# Fitting a nanobody to a strand and helix surface

The nanobody covers a patch of its target where a polar strand lies beside a partly hydrophobic helix and neighbouring loops. The target is a dinitrogenase iron-molybdenum cofactor biosynthesis domain-containing protein from Desulfobacterales.

Target sequence: MIRIAIPVFHKRVSPVLDNCTRLLIIDFDQDSEISRQEISLVKFSLVERFNLIKKMNVNVIICCAISEVMDYMIHGTDIQLICGIVGDVNQVLAAHLSNQLDDASFNMPG

Starting nanobody: DVQLQASGGGSVQAGGSLRLSCVASQNLDDFYLMGWYRQVPGSQRERVALISEVRTNYAGSVEGRFTISRDNAKNSIYLQMNNLKPEDSAVYYCRANGPGSYWGQGTQVTVSS

Co-folded model of the target and the binder:
């Protein structure tokens, strides 16, 4: 089982993980989505966000932007970090499953 | 309660064409990725073609010969298979990913030399 976390705003990848209001958690068995849930992060500090991600056994983070501090903390774990991703969450998931996330349409300009 | 109904298989000579259809019991907008897989006896299912709202993806062995398409009005995806080869013989399964993952029953494709 692989657990993926995506910071979200409505149906899109949120601009910055450090201050996003909602975190989408999706569980996959191979290529099959088993479940999904959204967690409110409104009350969470940066450290509390990191601790939650660790406690939930997240394997992969797909996000747009991330601070150097959060990047450093995640780098100290086994979590795979995929940054620079923009777009509709479902289109991002489809691209991830079909190994097409490197397409320019999903990448932040610059 | 999602059901996928695959059809269109059959027997053809090498170089021939077939079109597979997969009808979903609900709107395709409920799924973010659909596709076709195939399986020969004794092997694992292998990806043939995937389609999302905006993109397609093909296995290298079928690229240029097979075309996946989507018709939201008919809740269907299709696989147009041209220039068929004996190695394309397999049971073909359609699949839908969304909240959940679903498989259709297979449809047999047999390509004779």
């Amino acid at each position: 089982m692989i657990r993926i976390a995506i910071p979200v705003f409505h149906k899109r990848v949120s601009p910055v993980l450090d201050n996003c209001t909602r975190l989408l958690i999706i569980d996959f068995d191979q290529d099959s989505e088993i479940s999904r849930q959204e967690i409110s992060l409104v009350k969470f500090s940066l450290v509390e966000r990191f601790n939650l991600i660790k406690k939930m056994n997240v394997n992969v983070i797909i996000c747009c932007a991330i601070s150097e501090v959060m990047d450093y903390m995640i780098h100290g774990t086994d979590i795979q970090l995929i940054c620079g991703i923009v777009g509709d969450v479902n289109q991002v998931l489809a691209a991830h499953l079909s190994n097409q996330l490197d397409d320019a349409s999903f990448n932040m300009p610059g | 309660d999602v059901q996928l109904q695959a059809s269109g298989g059959g027997s053809v000579q090498a170089g021939g064409s077939l079109r597979l259809s997969c009808v979903a019991s609900q709107n395709l907008d409920d799924f973010y990725l659909m596709g076709w897989y195939r399986q020969v006896p004794g092997s694992q299912r292998e990806r043939v073609a995937l389609i999302s709202e905006v993109r397609t993806n093909y296995a290298g062995s079928v690229e240029g010969r097979f075309t996946i398409s989507r018709d939201n009005a008919k809740n269907s995806i299709y696989l147009q298979m041209n220039n068929l080869k004996p190695e394309d013989s397999a049971v073909y399964y359609c699949r839908a990913n969304g909240p959940g993952s679903y498989w259709g029953q297979g449809t047999q494709v047999t390509v004779s030399s």

All structures and outcomes here are computed, and no affinity has been measured. Residues are numbered sequentially along each chain, without an antibody numbering scheme. Each mutant is made from the running best, initially the starting nanobody.

## 1. p.Ser101Glu

Binder Ser101, in CDR3, rests against target Ser32 and hydrogen-bonds to it. What does glutamate do here?

Result: It is predicted to weaken binding greatly, and the nanobody cannot be placed reliably. A longer, charged side chain probably fits this close contact badly.

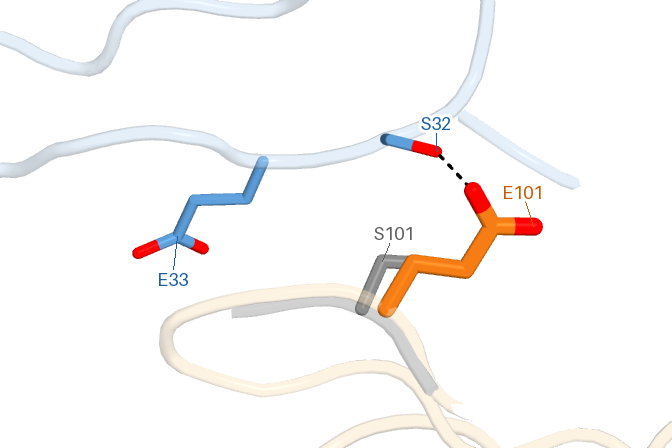
The p.Ser101Glu site, with the old side chain gray, the new one orange, and target Ser32 and Glu33 blue. In every panel, a dashed line is a polar contact in that particular model; the text counts only contacts that most of the models share.

## 2. p.Leu33Arg

Binder Leu33, in CDR1, lies against Ala94 and Leu97 of the target helix. How does arginine compare?

Result: The mutant is a far poorer predicted binder, with no dependable pose. Burying a charge against these nonpolar residues is likely costly.

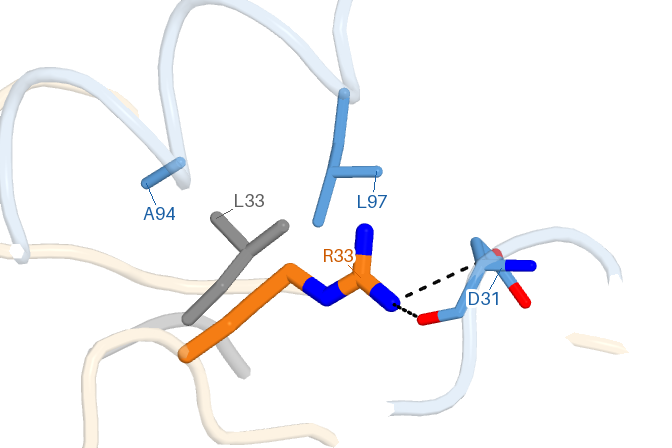
The p.Leu33Arg site with target Asp31, Ala94 and Leu97.

## 3. p.Leu33Asp + p.Arg55Gly

Binder Leu33 touches the target helix. Binder Arg55, in CDR2, forms a salt bridge with target Asp103, hydrogen-bonds to Ser105 and touches Phe106. What if both change?

Result: The pair is expected to reduce affinity sharply, leaving the pose uncertain. Charge against the helix, loss of the arginine contacts, or both could be responsible.

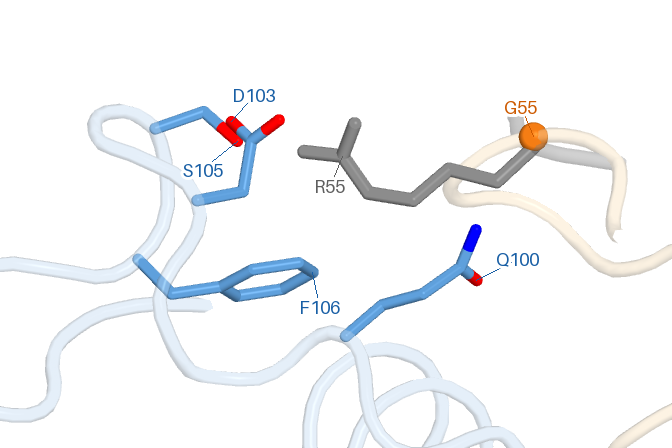
The p.Arg55Gly mutation overlaid on the earlier pose, with target Gln100, Asp103, Ser105 and Phe106.

## 4. p.Gly98Asp

Binder Gly98, in CDR3, only grazes target Glu33. What follows from adding an acidic side chain?

Result: Predicted binding is much weaker, and no trustworthy pose emerges. Aspartate may crowd the loop or repel the target glutamate.

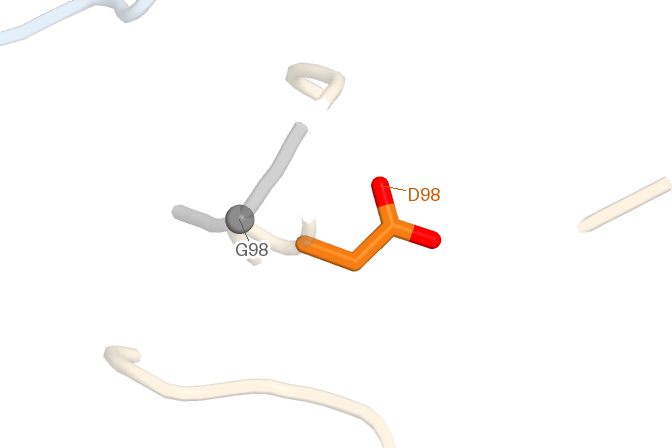
The p.Gly98Asp site, with no target residue near enough to draw.

## 5. p.Tyr32Ile

Binder Tyr32, in CDR1, hydrogen-bonds to target Glu33 and nestles against it, Asn90, Leu93 and Ala94. How does isoleucine fare?

Result: It makes a far poorer predicted binder whose placement is unclear. Isoleucine is hydrophobic but lacks the ring and hydroxyl that seem to link strand and helix.

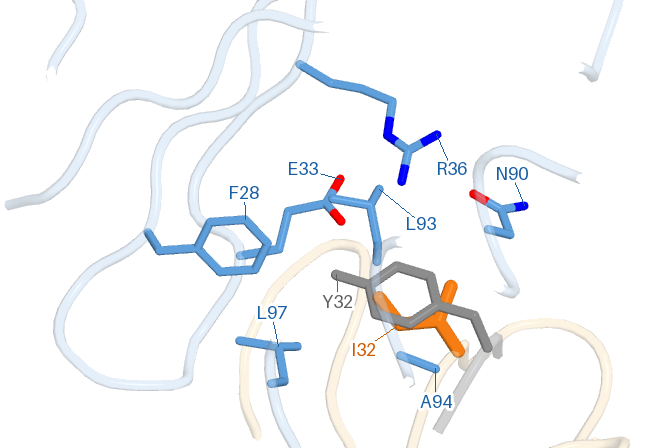
The p.Tyr32Ile site, including target Glu33, Asn90, Leu93 and Ala94.

## 6. p.Leu33Asn

Binder Leu33 contacts target Ala94 and Leu97. What happens with a neutral, polar residue of similar size?

Result: Expected affinity falls steeply, and the pose is unresolved. Since asparagine carries no charge, the position appears to need hydrophobic character itself.

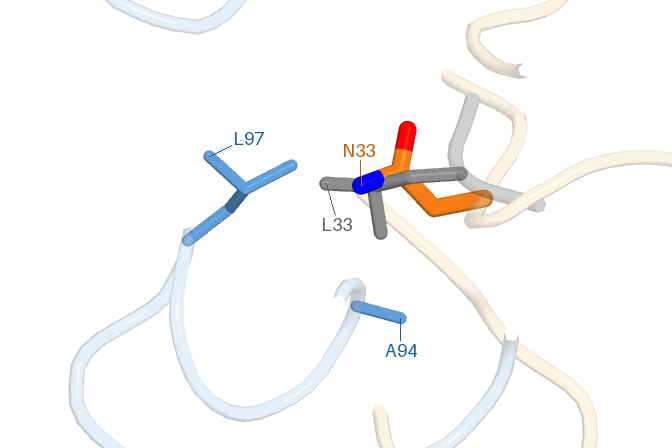
The p.Leu33Asn site with target Ala94 and Leu97.

## 7. p.Pro99Lys + p.Gly100Phe

Binder Pro99 and Gly100, in CDR3, each brush target Glu33. What do two larger side chains do?

Result: Together they are predicted to weaken binding, with no reliable contacts to inspect. Replacing a rigid proline and a flexible glycine may reshape the loop, though their effects cannot be separated.

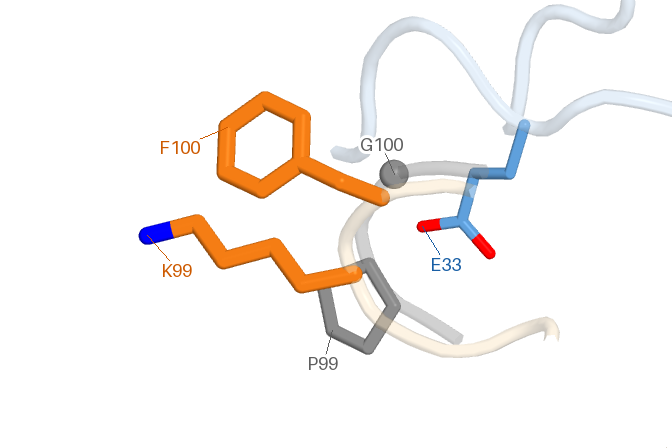
The p.Pro99Lys + p.Gly100Phe sites with target Glu33.

## 8. p.Tyr32Ser

Binder Tyr32 spans target Glu33 and the helix. How does a small residue that also bears a hydroxyl compare?

Result: Serine is expected to reduce affinity greatly, and the complex is poorly defined. It is probably too short to reproduce either the hydrogen bond or the packing.

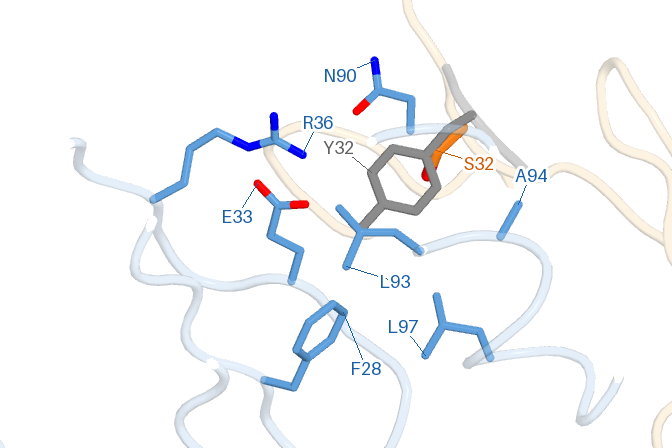
The p.Tyr32Ser mutation overlaid on the earlier pose, near target Glu33, Asn90, Leu93 and Ala94.

## 9. p.Pro99Tyr

Binder Pro99 makes only glancing contact with target Glu33. What does an aromatic ring change?

Result: Predicted binding is essentially unchanged, so the mutation is not kept. Tyr99 meets target Arg36, while binder Gly100 gains a backbone hydrogen bond to target Glu33 and binder Ser101 settles against that residue. Losing proline's rigidity may offset these gains.

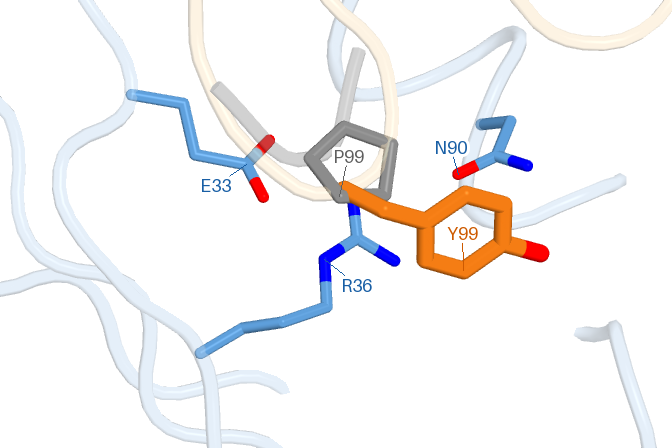
The p.Pro99Tyr site with target Glu33, Arg36 and Asn90.

## 10. p.Tyr32Met

Binder Tyr32 sits among target Glu33, Asn90, Leu93 and Ala94. What about a long, flexible, nonpolar replacement?

Result: Methionine gives a much poorer predicted binder with no settled pose. Alongside isoleucine and serine, this suggests that the site needs tyrosine's ring, its well-placed hydroxyl, or both.

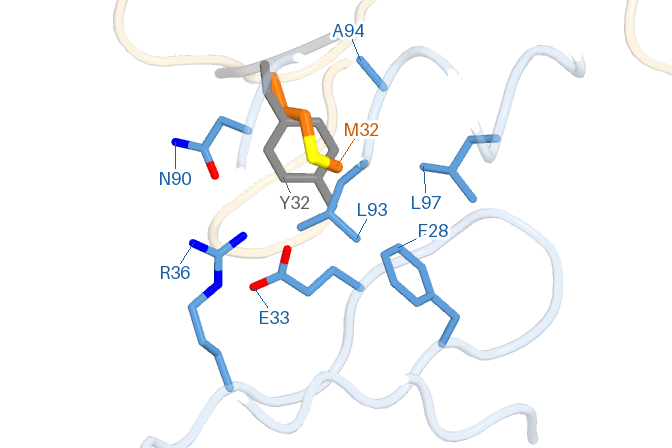
The p.Tyr32Met site, including target Glu33, Asn90, Leu93 and Ala94.

## 11. p.Gly98Phe

Binder Gly98 scarcely reaches target Glu33. How does a bulky hydrophobic residue fare?

Result: Phenylalanine is predicted to weaken binding severely, leaving the arrangement in doubt. Acidic and aromatic replacements both fare badly, so limited space is a plausible cause.

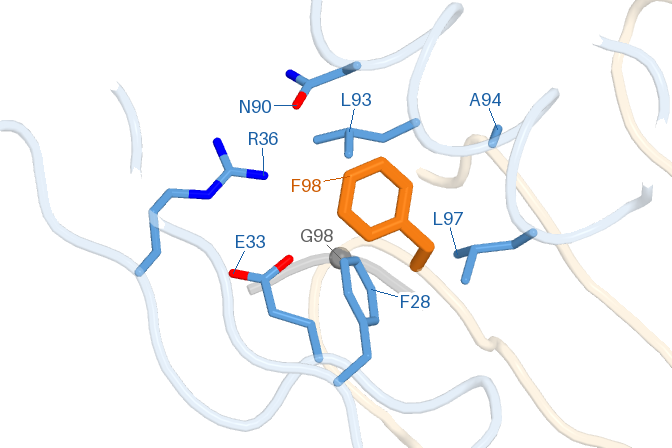
The p.Gly98Phe site, including target Phe28, Glu33, Leu93 and Leu97.

## 12. p.Gly98Ala

Binder Gly98 still lies at the fringe of target Glu33. What does a single methyl group do?

Result: It is predicted to strengthen binding, and this mutant becomes the running best. Ala98 itself hardly touches the target. Binder Tyr37 gains packing and a hydrogen bond with target Asp31, and binder Arg55 meets target Gln100, while binder Arg95 and Ser101 lose hydrogen bonds to target Ser32. The benefit is probably indirect, with alanine steadying the loop without crowding it.

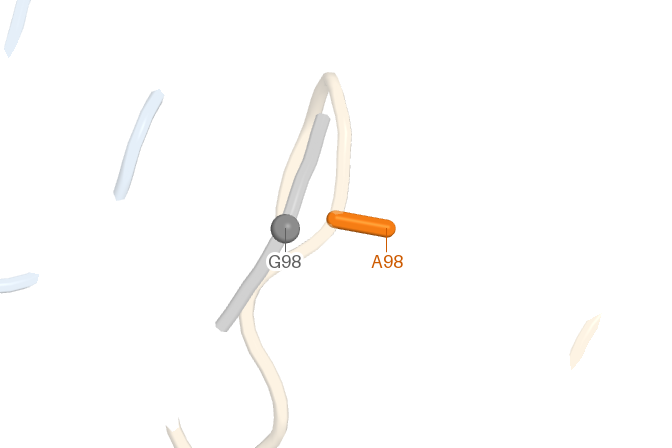
The p.Gly98Ala site, with no target residue near enough to draw.

## 13. p.Ser52Leu

Binder Ser52, in CDR2, lightly touches target Ala94. What happens when leucine replaces it?

Result: The mutant is a poorer predicted binder than the running best. Leu52 does pack against target Ala94, so the contacts do not explain the decline.

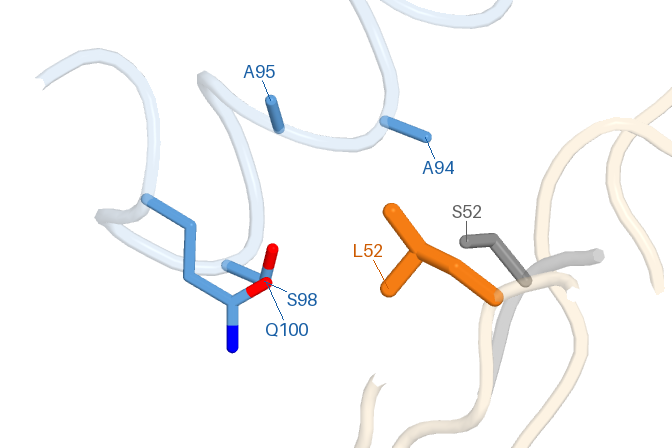
The p.Ser52Leu site with target Ala94, Ala95, Ser98 and Gln100.

## 14. p.Arg55Thr

Binder Arg55 now contacts target Gln100, Ser105 and Phe106, besides its salt bridge to Asp103. How does a short polar residue compare?

Result: Threonine is expected to enhance affinity and joins Ala98 in the running best. It touches target Ala95 and Gln100 and hydrogen-bonds to target Ser98, although binder Arg47 loses its hydrogen bond to the target Leu97 backbone. A compact fit against the helix may be worth more than the salt bridge.

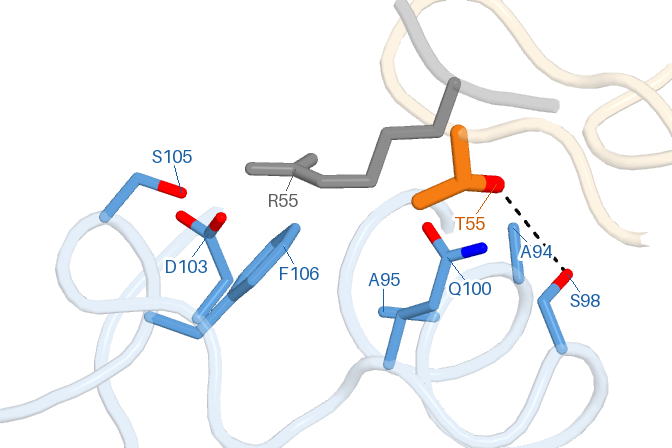
The p.Arg55Thr site, including target Ala95, Ser98, Gln100 and Asp103.

## 15. p.Tyr32Asp + p.Gly100His

Binder Tyr32 contacts the target helix and Glu33, and the backbone of binder Gly100 now hydrogen-bonds to that glutamate. What does replacing both do?

Result: Predicted binding weakens greatly, with no credible pose. Losing tyrosine could suffice, as earlier mutants suggest, and aspartate may repel target Glu33. The histidine's share is unknown.

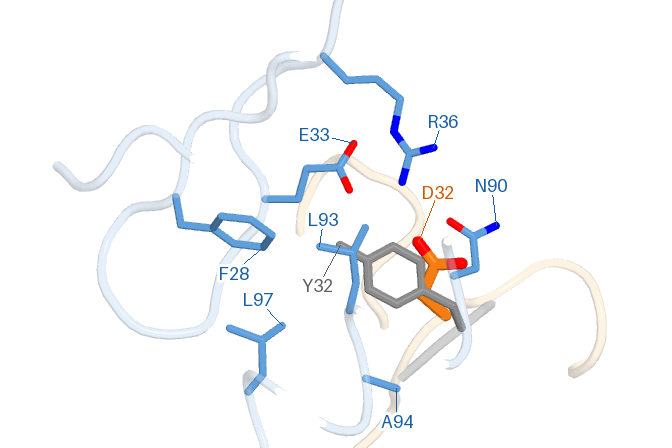
The p.Tyr32Asp mutation overlaid on the earlier pose, near target Glu33, Asn90, Leu93 and Ala94.

## 16. p.Asn57Leu + p.Ala98Gly

Binder Asn57, in CDR2, touches target Ser98 and hydrogen-bonds to its backbone, while binder Ala98 skims target Glu33. How does this pair of mutations fare?

Result: It is expected to reduce affinity. Leu57 keeps the packing but loses the hydrogen bond, and Gly98 only grazes target Glu33 and Arg36. Among other shifts, binder Thr55 leaves target Ala95 and trades its hydrogen bond with Ser98 for one with Gln100. Either the missing asparagine bond or a looser CDR3 could contribute.

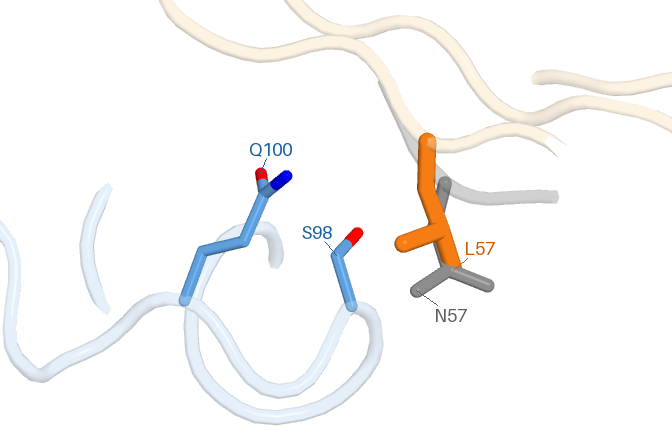
The p.Asn57Leu site with target Ser98 and Gln100.

## 17. p.Thr55Glu + p.Arg95His

Binder Thr55 contacts target Ala95, Ser98 and Gln100. Binder Arg95, in CDR3, lies against target Asp31 and Ser32 and hydrogen-bonds to the Asp31 backbone. What if both change?

Result: The mutant is a better predicted binder and becomes the running best. His95 touches and hydrogen-bonds to target Ser32. Glu55 rests on target Gln100, close to the like charge of Asp103. Binder Arg47 regains its bond to the target Leu97 backbone, and binder Leu50 meets target Ser98. These gains may outweigh the repulsion, but neither mutation can be credited alone.

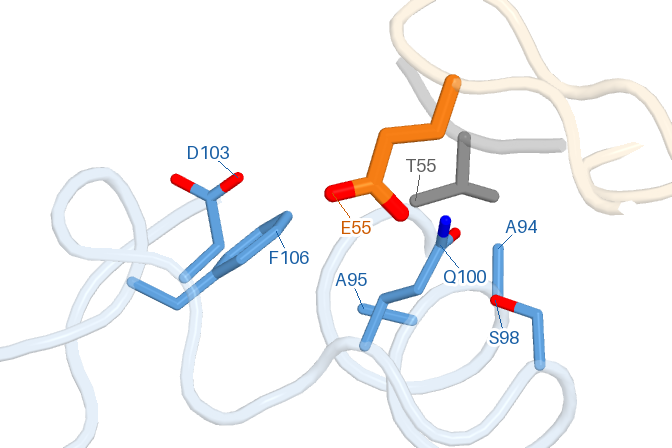
The p.Thr55Glu site, including target Ala95, Ser98, Gln100 and Asp103.

## What this target wants

The best design is mutant 17, carrying p.Arg55Glu + p.Arg95His + p.Gly98Ala relative to the start. It is a far better predicted binder than the starting nanobody, and its interface is modelled with moderate confidence.

Final nanobody: DVQLQASGGGSVQAGGSLRLSCVASQNLDDFYLMGWYRQVPGSQRERVALISEVETNYAGSVEGRFTISRDNAKNSIYLQMNNLKPEDSAVYYCHANAPGSYWGQGTQVTVSS

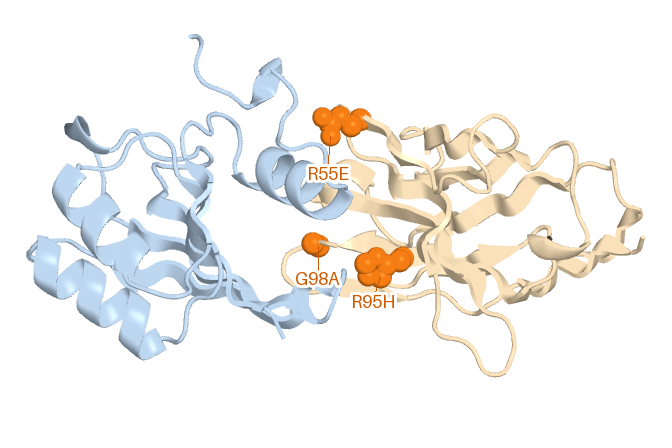
The final complex, with the target pale blue, the binder pale orange and side chains that differ from the start as orange spheres.

The predictions favor keeping binder Tyr32 between strand and helix, and hydrophobic Leu33 against target Ala94 and Leu97. Polar contacts surround this core. Binder Tyr37, Arg47, His95, Asn97, Gly100 and Ser101 engage the target from Asp31 to Glu33, while binder Thr56 and Asn57 hydrogen-bond to target Gln100 and Ser98, respectively.

At binder position 98 they favor alanine over glycine, aspartate or phenylalanine. Binder position 55 needs no salt bridge: it accepts threonine, or glutamate when paired with His95.

They disfavor replacing binder Tyr32, putting polar or charged residues at 33, and introducing glutamate at 101 or leucine at 52. An added contact alone does not ensure stronger predicted binding.